Interviewer: A histidine in a loop, flanked by leucines from nearby strands, marks this site on a cupin from Actinomycetes. The binder is a 69-residue helical minibinder.

The target sequence is: MTGHHDPVALPGLAAELLAEARRQDSRRAARTVASRSSQRATVIALAEGADLGKHDAPPAATLQVLSGKARLETADQAWELGSGDLLPIPPERHGLHAVTDTVVLLTVALR

The starting binder is: GKKEKEKLAKELKKALKRAEEKHKKSGNPMVKSAIAYYIAKLERALKSGDYSEITINDVKWAAYYLQIQ

Folding the sequences together gives this model.
Amino acid sequence: MTGHHDPVALPGLAAELLAEARRQDSRRAARTVASRSSQRATVIALAEGADLGKHDAPPAATLQVLSGKARLETADQAWELGSGDLLPIPPERHGLHAVTDTVVLLTVALR
Amino acid sequence: GKKEKEKLAKELKKALKRAEEKHKKSGNPMVKSAIAYYIAKLERALKSGDYSEITINDVKWAAYYLQIQ
């Protein structure tokens, strides 16, 4: 980010991060694009098949799919997500699986 | 009193240090963002001295559950 009030060109950043994710053993790459006292936003790229194992939810977060197809899973439910979808993250342990190459925007309230 | 606040602050500083270490080591960006929430909460409490919003789960999350995943 060049400045905290400059627009972020998400399509270009998404392509950059996805290329990076494909080069990583973890098959993921991320960049925090907004970090304020009350809010954090992070772009996450997951190469096809990448998996973010189950973990506890932070309070008040949303996951927006910028491109690709992903599945968010809890113990009892799964949500199939595609480009343009926005999911309020359930207040349970959850994981995220990239069905195709996928880029998401994670936004978390810090207060 | 005074000793109780000092003891609580000491425990919160330990929790904060562990959360910062886990944040640094975590390769899962969703986990890092969740840890950032708890780091910010603990830092606010320590700076202000106002622990009224700190729960036992906040401390557990920062100290223990951050090792999962």

How do they meet?

Designer: The binder's second helix sets Met30 and Val31 against that histidine, the target's His55. All structures here are modelled, and every effect on binding is predicted from them rather than measured. Each mutant is compared with the parent, the best design so far.

Interviewer: Is the binder's Met30 to Phe a neutral change for binding?

Designer: No, it's predicted to be detrimental. Met30 nestles among the target's Leu52, His55, Leu96 and Leu106, and the mutant can't be placed reliably. A rigid ring probably fits this hollow less well than flexible methionine.

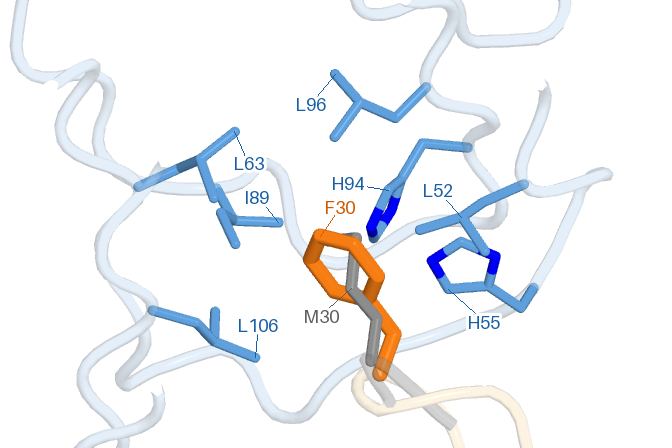
Met30 to Phe, with the old side chain gray, the new one orange and target residues blue, including Leu52, His55, Leu96 and Leu106. In every panel, a dashed line is a polar contact in that particular model; the text follows the consensus of the predictions, so the two can differ.

Interviewer: Is binding impaired by Pro29 to Lys with Ile68 to Val?

Designer: Yes, in the prediction. Pro29, at the start of the second helix, rests on the target's Ala30 and Ile44, while Ile68 in the binder's tail grazes the target's Arg93. No clear binding mode emerges. Lysine may suit that nonpolar patch poorly, but either replacement could be responsible.

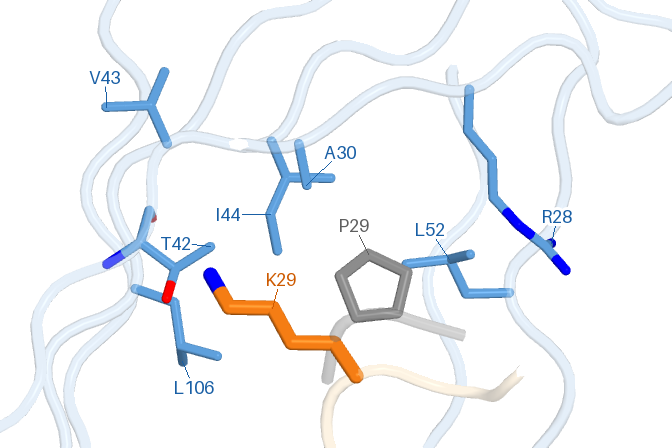
Pro29 to Lys, overlaid on the parent's pose, near the target's Ala30 and Ile44.

Interviewer: Does Ser33 to Ala with Arg44 to Glu undermine what the parent does well?

Designer: Yes, it undermines predicted binding. Both lie in the second helix. Ser33 lightly brushes the target's Arg40, Thr42, Leu106 and Val108. Arg44 hydrogen-bonds to the backbone of the target's Leu110 and lies against its Arg111, despite their like charges. The mutant's placement is uncertain, and the two effects can't be separated.

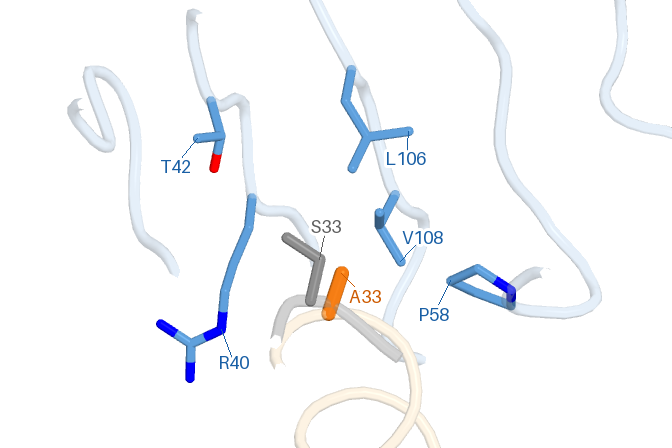
Ser33 to Ala, with the target's Arg40, Thr42, Leu106 and Val108.

Interviewer: Is Asn28 to Leu with Ala34 to Leu tolerated without loss of affinity?

Designer: No, computed affinity is lost. Asn28, in the loop before the second helix, touches the target's Leu52, and Ala34, within that helix, meets the target's Pro58. The leucines may crowd a close fit, though there is no dependable structure to show it.

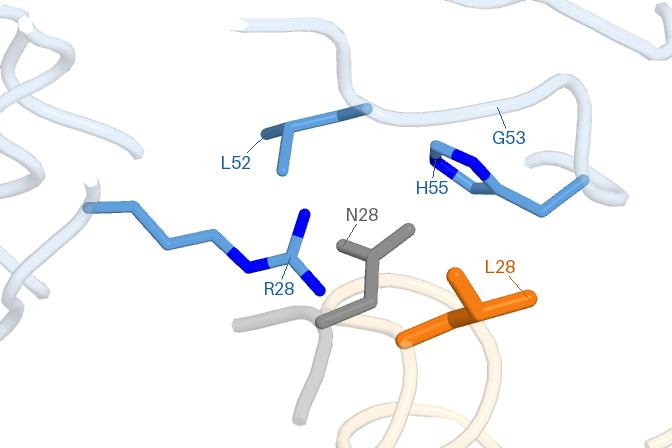
Asn28 to Leu, overlaid on the parent's pose, near the target's Leu52 and His55.

Interviewer: Is Gly27 to Glu with Asn28 to Tyr neutral?

Designer: No, the pair is modelled as detrimental. Gly27's backbone hydrogen-bonds to the target's Arg28, beside the binder's contact with Leu52. Glycine allows turns that other residues resist, so the loop may be strained, or tyrosine may be too bulky. The new contacts remain unresolved.

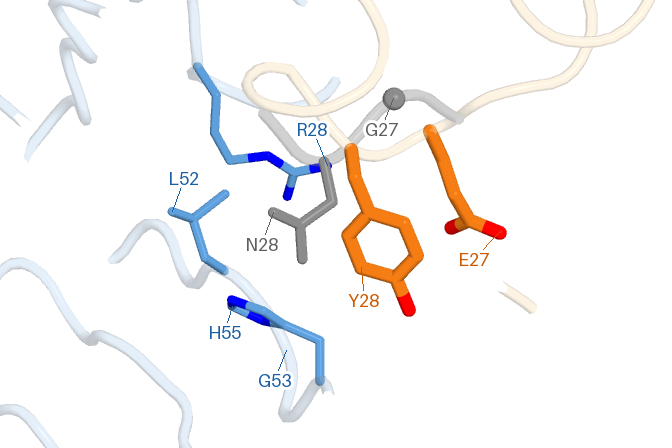
Gly27 to Glu and Asn28 to Tyr, with the target's Arg28, Leu52 and His55.

Interviewer: Does Asn28 to Asp with Arg44 to Lys impair binding?

Designer: Yes, it's expected to, conservative as both look. Aspartate would bring charge beside the target's Leu52, and lysine may not reproduce arginine's bond to the target's Leu110 backbone. Without a trustworthy pose, both explanations are guesses.

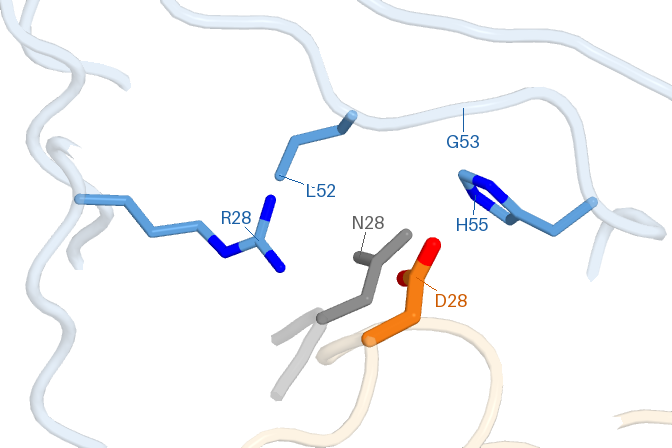
Asn28 to Asp, overlaid on the parent's pose, near the target's Leu52 and Gly53.

Interviewer: Does Arg44 to Glu with Trp61 to Arg undermine the parent's strengths?

Designer: Yes, the prediction says it does. Trp61, in the third helix, leans on the target's Asp56 and hydrogen-bonds to it. On paper, the new charges complement the target's Arg111 and Asp56, yet the mutant finds no convincing position. Charge matching apparently doesn't repay what is removed.

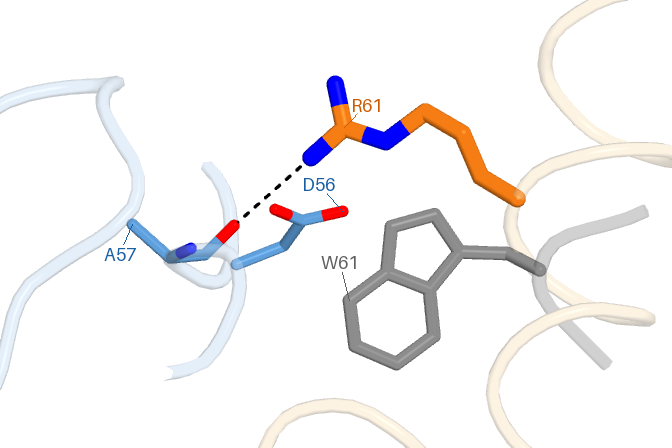
Trp61 to Arg, with the target's Asp56 and Ala57.

Interviewer: Is Arg44 to Asp tolerated on its own?

Designer: No, predicted affinity falls, and the binder's orientation becomes doubtful. This isolates position 44. Arginine's reach to the target's Leu110 and Arg111 seems to outweigh any repulsion, and aspartate is probably too short to substitute.

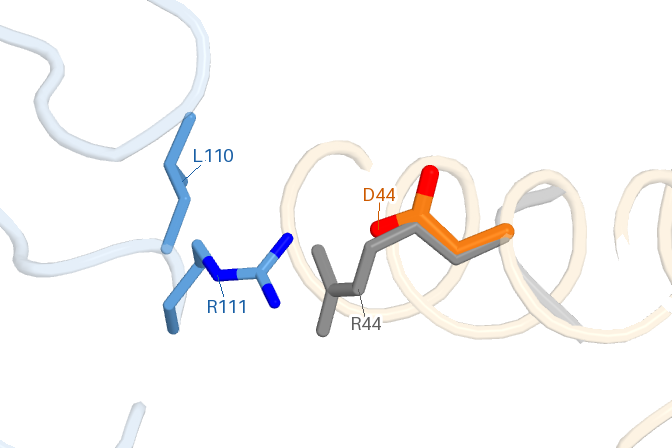
Arg44 to Asp, overlaid on the parent's pose, near the target's Leu110 and Arg111.

Interviewer: Is Ala36 to Ile a neutral change?

Designer: Yes, about neutral as modelled. Ala36, in the second helix, contacts the target's Arg40, and isoleucine reaches its Leu110 too. Elsewhere, the binder's Ser26 gains a backbone hydrogen bond to the target's Arg28, while Trp61 loses its bond to Asp56. These may cancel out. The starting design remains the parent.

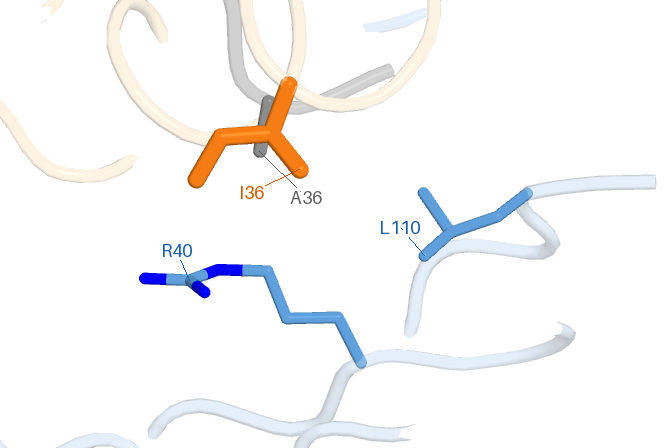
Ala36 to Ile, with the target's Arg40 and Leu110.

Interviewer: Is binding impaired by His23 to Gln with Lys32 to Glu?

Designer: Not at all; it's predicted to be enhanced. Lys32, in the second helix, has no lasting target contact, whereas Glu32 forms a salt bridge with the target's Arg40. His23, in the first helix, skims that arginine, and Gln23 has no stable partner. Trp61's hydrogen bond to the target's Asp56 disappears. The salt bridge is a plausible cause, but neither replacement is tested alone. Both go into the new parent.

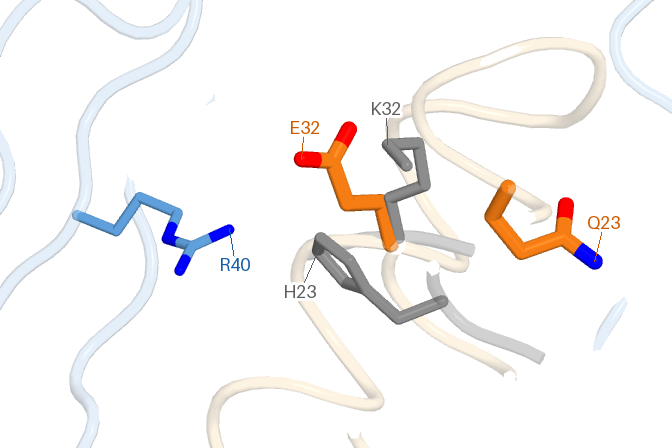
His23 to Gln and Lys32 to Glu, with the target's Arg40.

Interviewer: Does Ala34 to Gly undermine this parent?

Designer: No, it keeps pace in predicted binding. Without the methyl group, contact with the target's Pro58 becomes faint. The binder's Ser33 gains a hydrogen bond to the target's Thr42, while the binder's Glu20 loses a salt bridge to Arg40. It looks like an even trade, and alanine stays.

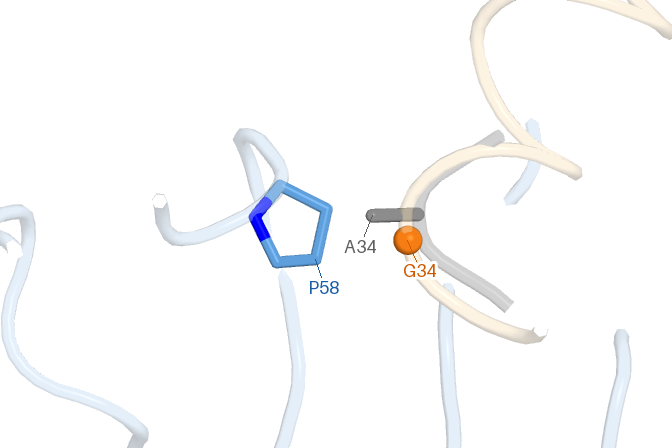
Ala34 to Gly, with the target's Pro58.

Interviewer: Is Asn28 to His with Tyr64 to Arg tolerated without loss of affinity?

Designer: No, modelled affinity drops. In this parent, Asn28 touches the target's Leu52 and hydrogen-bonds to its His55. Histidine keeps both, presses on His55 and bonds to the target's Gly53 backbone. In the binder's tail, Tyr64 only skirts the target's His55, Asp56 and Arg93, while Arg64 forms a salt bridge with Asp56 but sits near the positive Arg93. The binder's Met30 also loses touch with the target's Leu96. That loss and the repulsion may outweigh the added bonds.

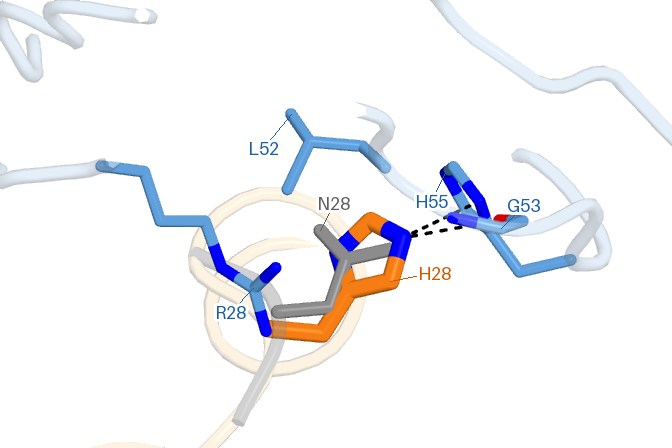
Asn28 to His, with the target's Leu52, Gly53 and His55.

Interviewer: Is Ile68 to Asp neutral as far as binding goes?

Designer: No, it's computed to be detrimental. Neither this parent's isoleucine nor the aspartate makes a persistent contact with the target, so the contacts don't explain the result.

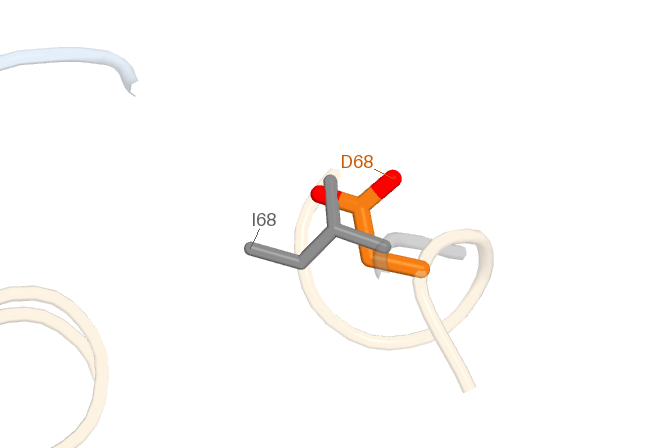
Ile68 to Asp, with no target residue close enough to be drawn.

Interviewer: Is binding impaired by Ala36 to Glu?

Designer: Yes, severely, by prediction. In this parent, Ala36 just reaches the target's Arg40 and Leu110. Glutamate might seem a natural partner for the arginine, but no credible complex emerges. Perhaps there is too little room to keep a charged group hydrated.

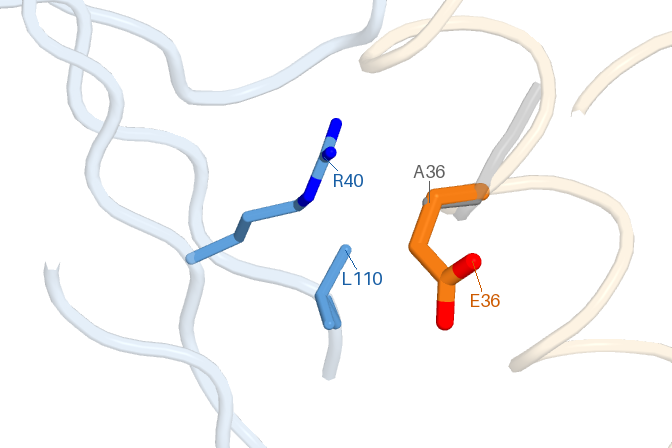
Ala36 to Glu, with the target's Arg40 and Leu110.

Interviewer: Does Ala36 to Lys undermine what the parent does well?

Designer: Yes, predicted binding is far worse, again with no settled pose beside the target's Arg40 and Leu110. Both charges fare badly, while isoleucine is tolerated in the starting design, so I suspect the trouble is burying a charge more than size alone.

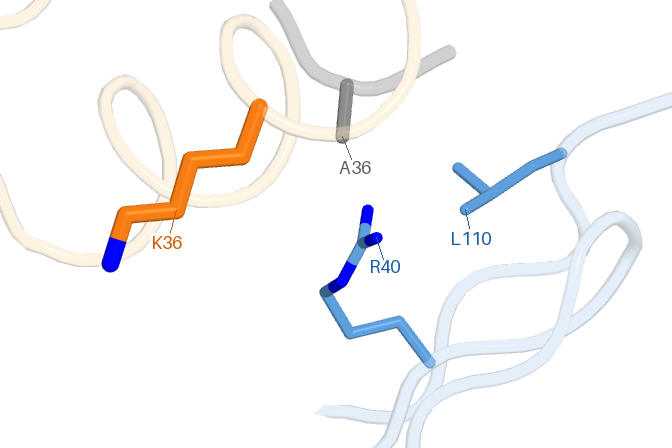
Ala36 to Lys, with the target's Arg40 and Leu110.

Interviewer: Is Leu66 to Lys with Ile68 to Asp tolerated?

Designer: Yes, and predicted affinity even improves. Neither tail position holds the target in the parent. Now Asp68 lies against the target's Gly53 and Lys54, pairs backbone to backbone with Lys54 and forms a salt bridge with Arg93. Lys66 brushes the target's His55, Asp56 and Arg93. The binder's Tyr65 settles onto His55 and Asp56, and its Ser33 bonds to the target's Arg40, though Glu20's bridge to that arginine goes.

Since Asp68 alone is unfavorable, its value depends on context. Lysine at 66 may free the tail to lie along the target, though it isn't tested alone. This pair is carried forward.

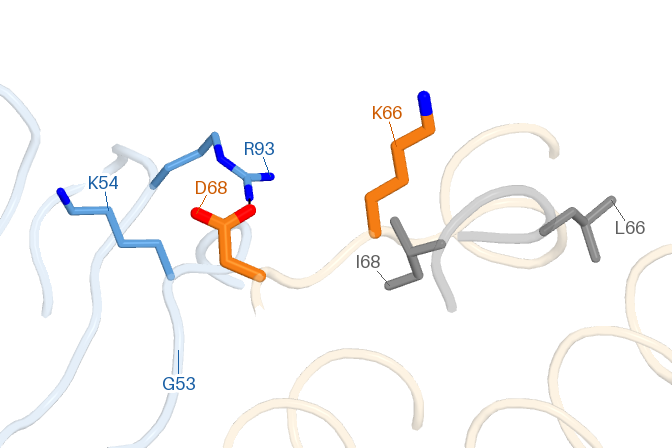
Leu66 to Lys and Ile68 to Asp, with the old binder overlaid on the new pose, near the target's Gly53, Lys54 and Arg93.

Interviewer: Is Trp61 to Ile a neutral change?

Designer: No, it's predicted to be beneficial. Isoleucine rests on the target's Asp56 just as tryptophan does, and the differences appear elsewhere. The binder's Tyr37 gains contact with the target's Pro58, Tyr38 hydrogen-bonds to the target's Ala57 backbone, and Lys66 pairs backbones with Asp56. The binder's Ala36 loses its contact with Arg40. A smaller side chain may let the binder sit closer to this target loop. The replacement is kept.

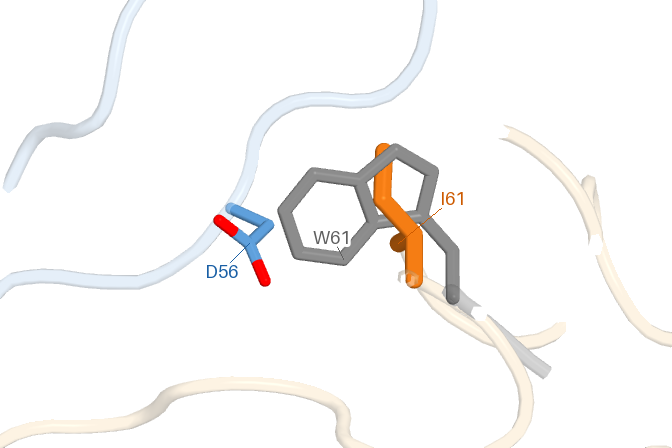
Trp61 to Ile, with the target's Asp56.

Interviewer: Which design ranks highest overall?

Designer: That one, carrying His23 to Gln, Lys32 to Glu, Trp61 to Ile, Leu66 to Lys and Ile68 to Asp. Its predicted binding is far better than the starting design's, and its interface is modelled with confidence.

Its sequence is: GKKEKEKLAKELKKALKRAEEKQKKSGNPMVESAIAYYIAKLERALKSGDYSEITINDVKIAAYYKQDQ

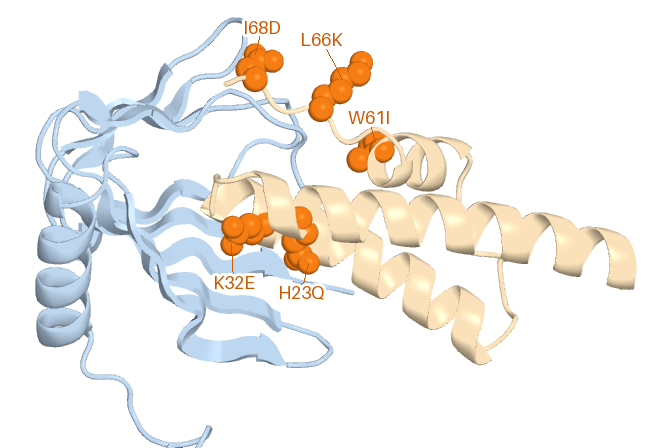
The whole final complex, with the target pale blue, the binder pale orange and side chains that differ from the start as orange spheres.

Interviewer: So what does this target want from a binder?

Designer: The predictions favor a compact nonpolar center, with the binder's Pro29 on the target's Ala30 and Ile44, a flexible Met30 among the leucines, and Val31 on His55. Just before it, they favor keeping Gly27 and Asn28. Along the second helix, Ser33 bonds to the target's Arg40 and Thr42, position 34 suits alanine or glycine, Tyr37 and Tyr38 meet the target's loop from Ala57 to Pro59, and Arg44 reaches its Leu110 backbone. Gln23 with Glu32 is also favored, although the Glu32 salt bridge isn't among the final design's main contacts.

Toward the tail, they prefer isoleucine over tryptophan at 61, and Lys66 together with Asp68. That combination lays Tyr65 and the tail's backbone along the target from Gly53 to Asp56, with the acid on Arg93.

They argue against phenylalanine at 30, either charge at 36, an acid in place of Arg44, and Asp68 without its partner. A nearby opposite charge on the target is not enough, by itself, to make a replacement favorable.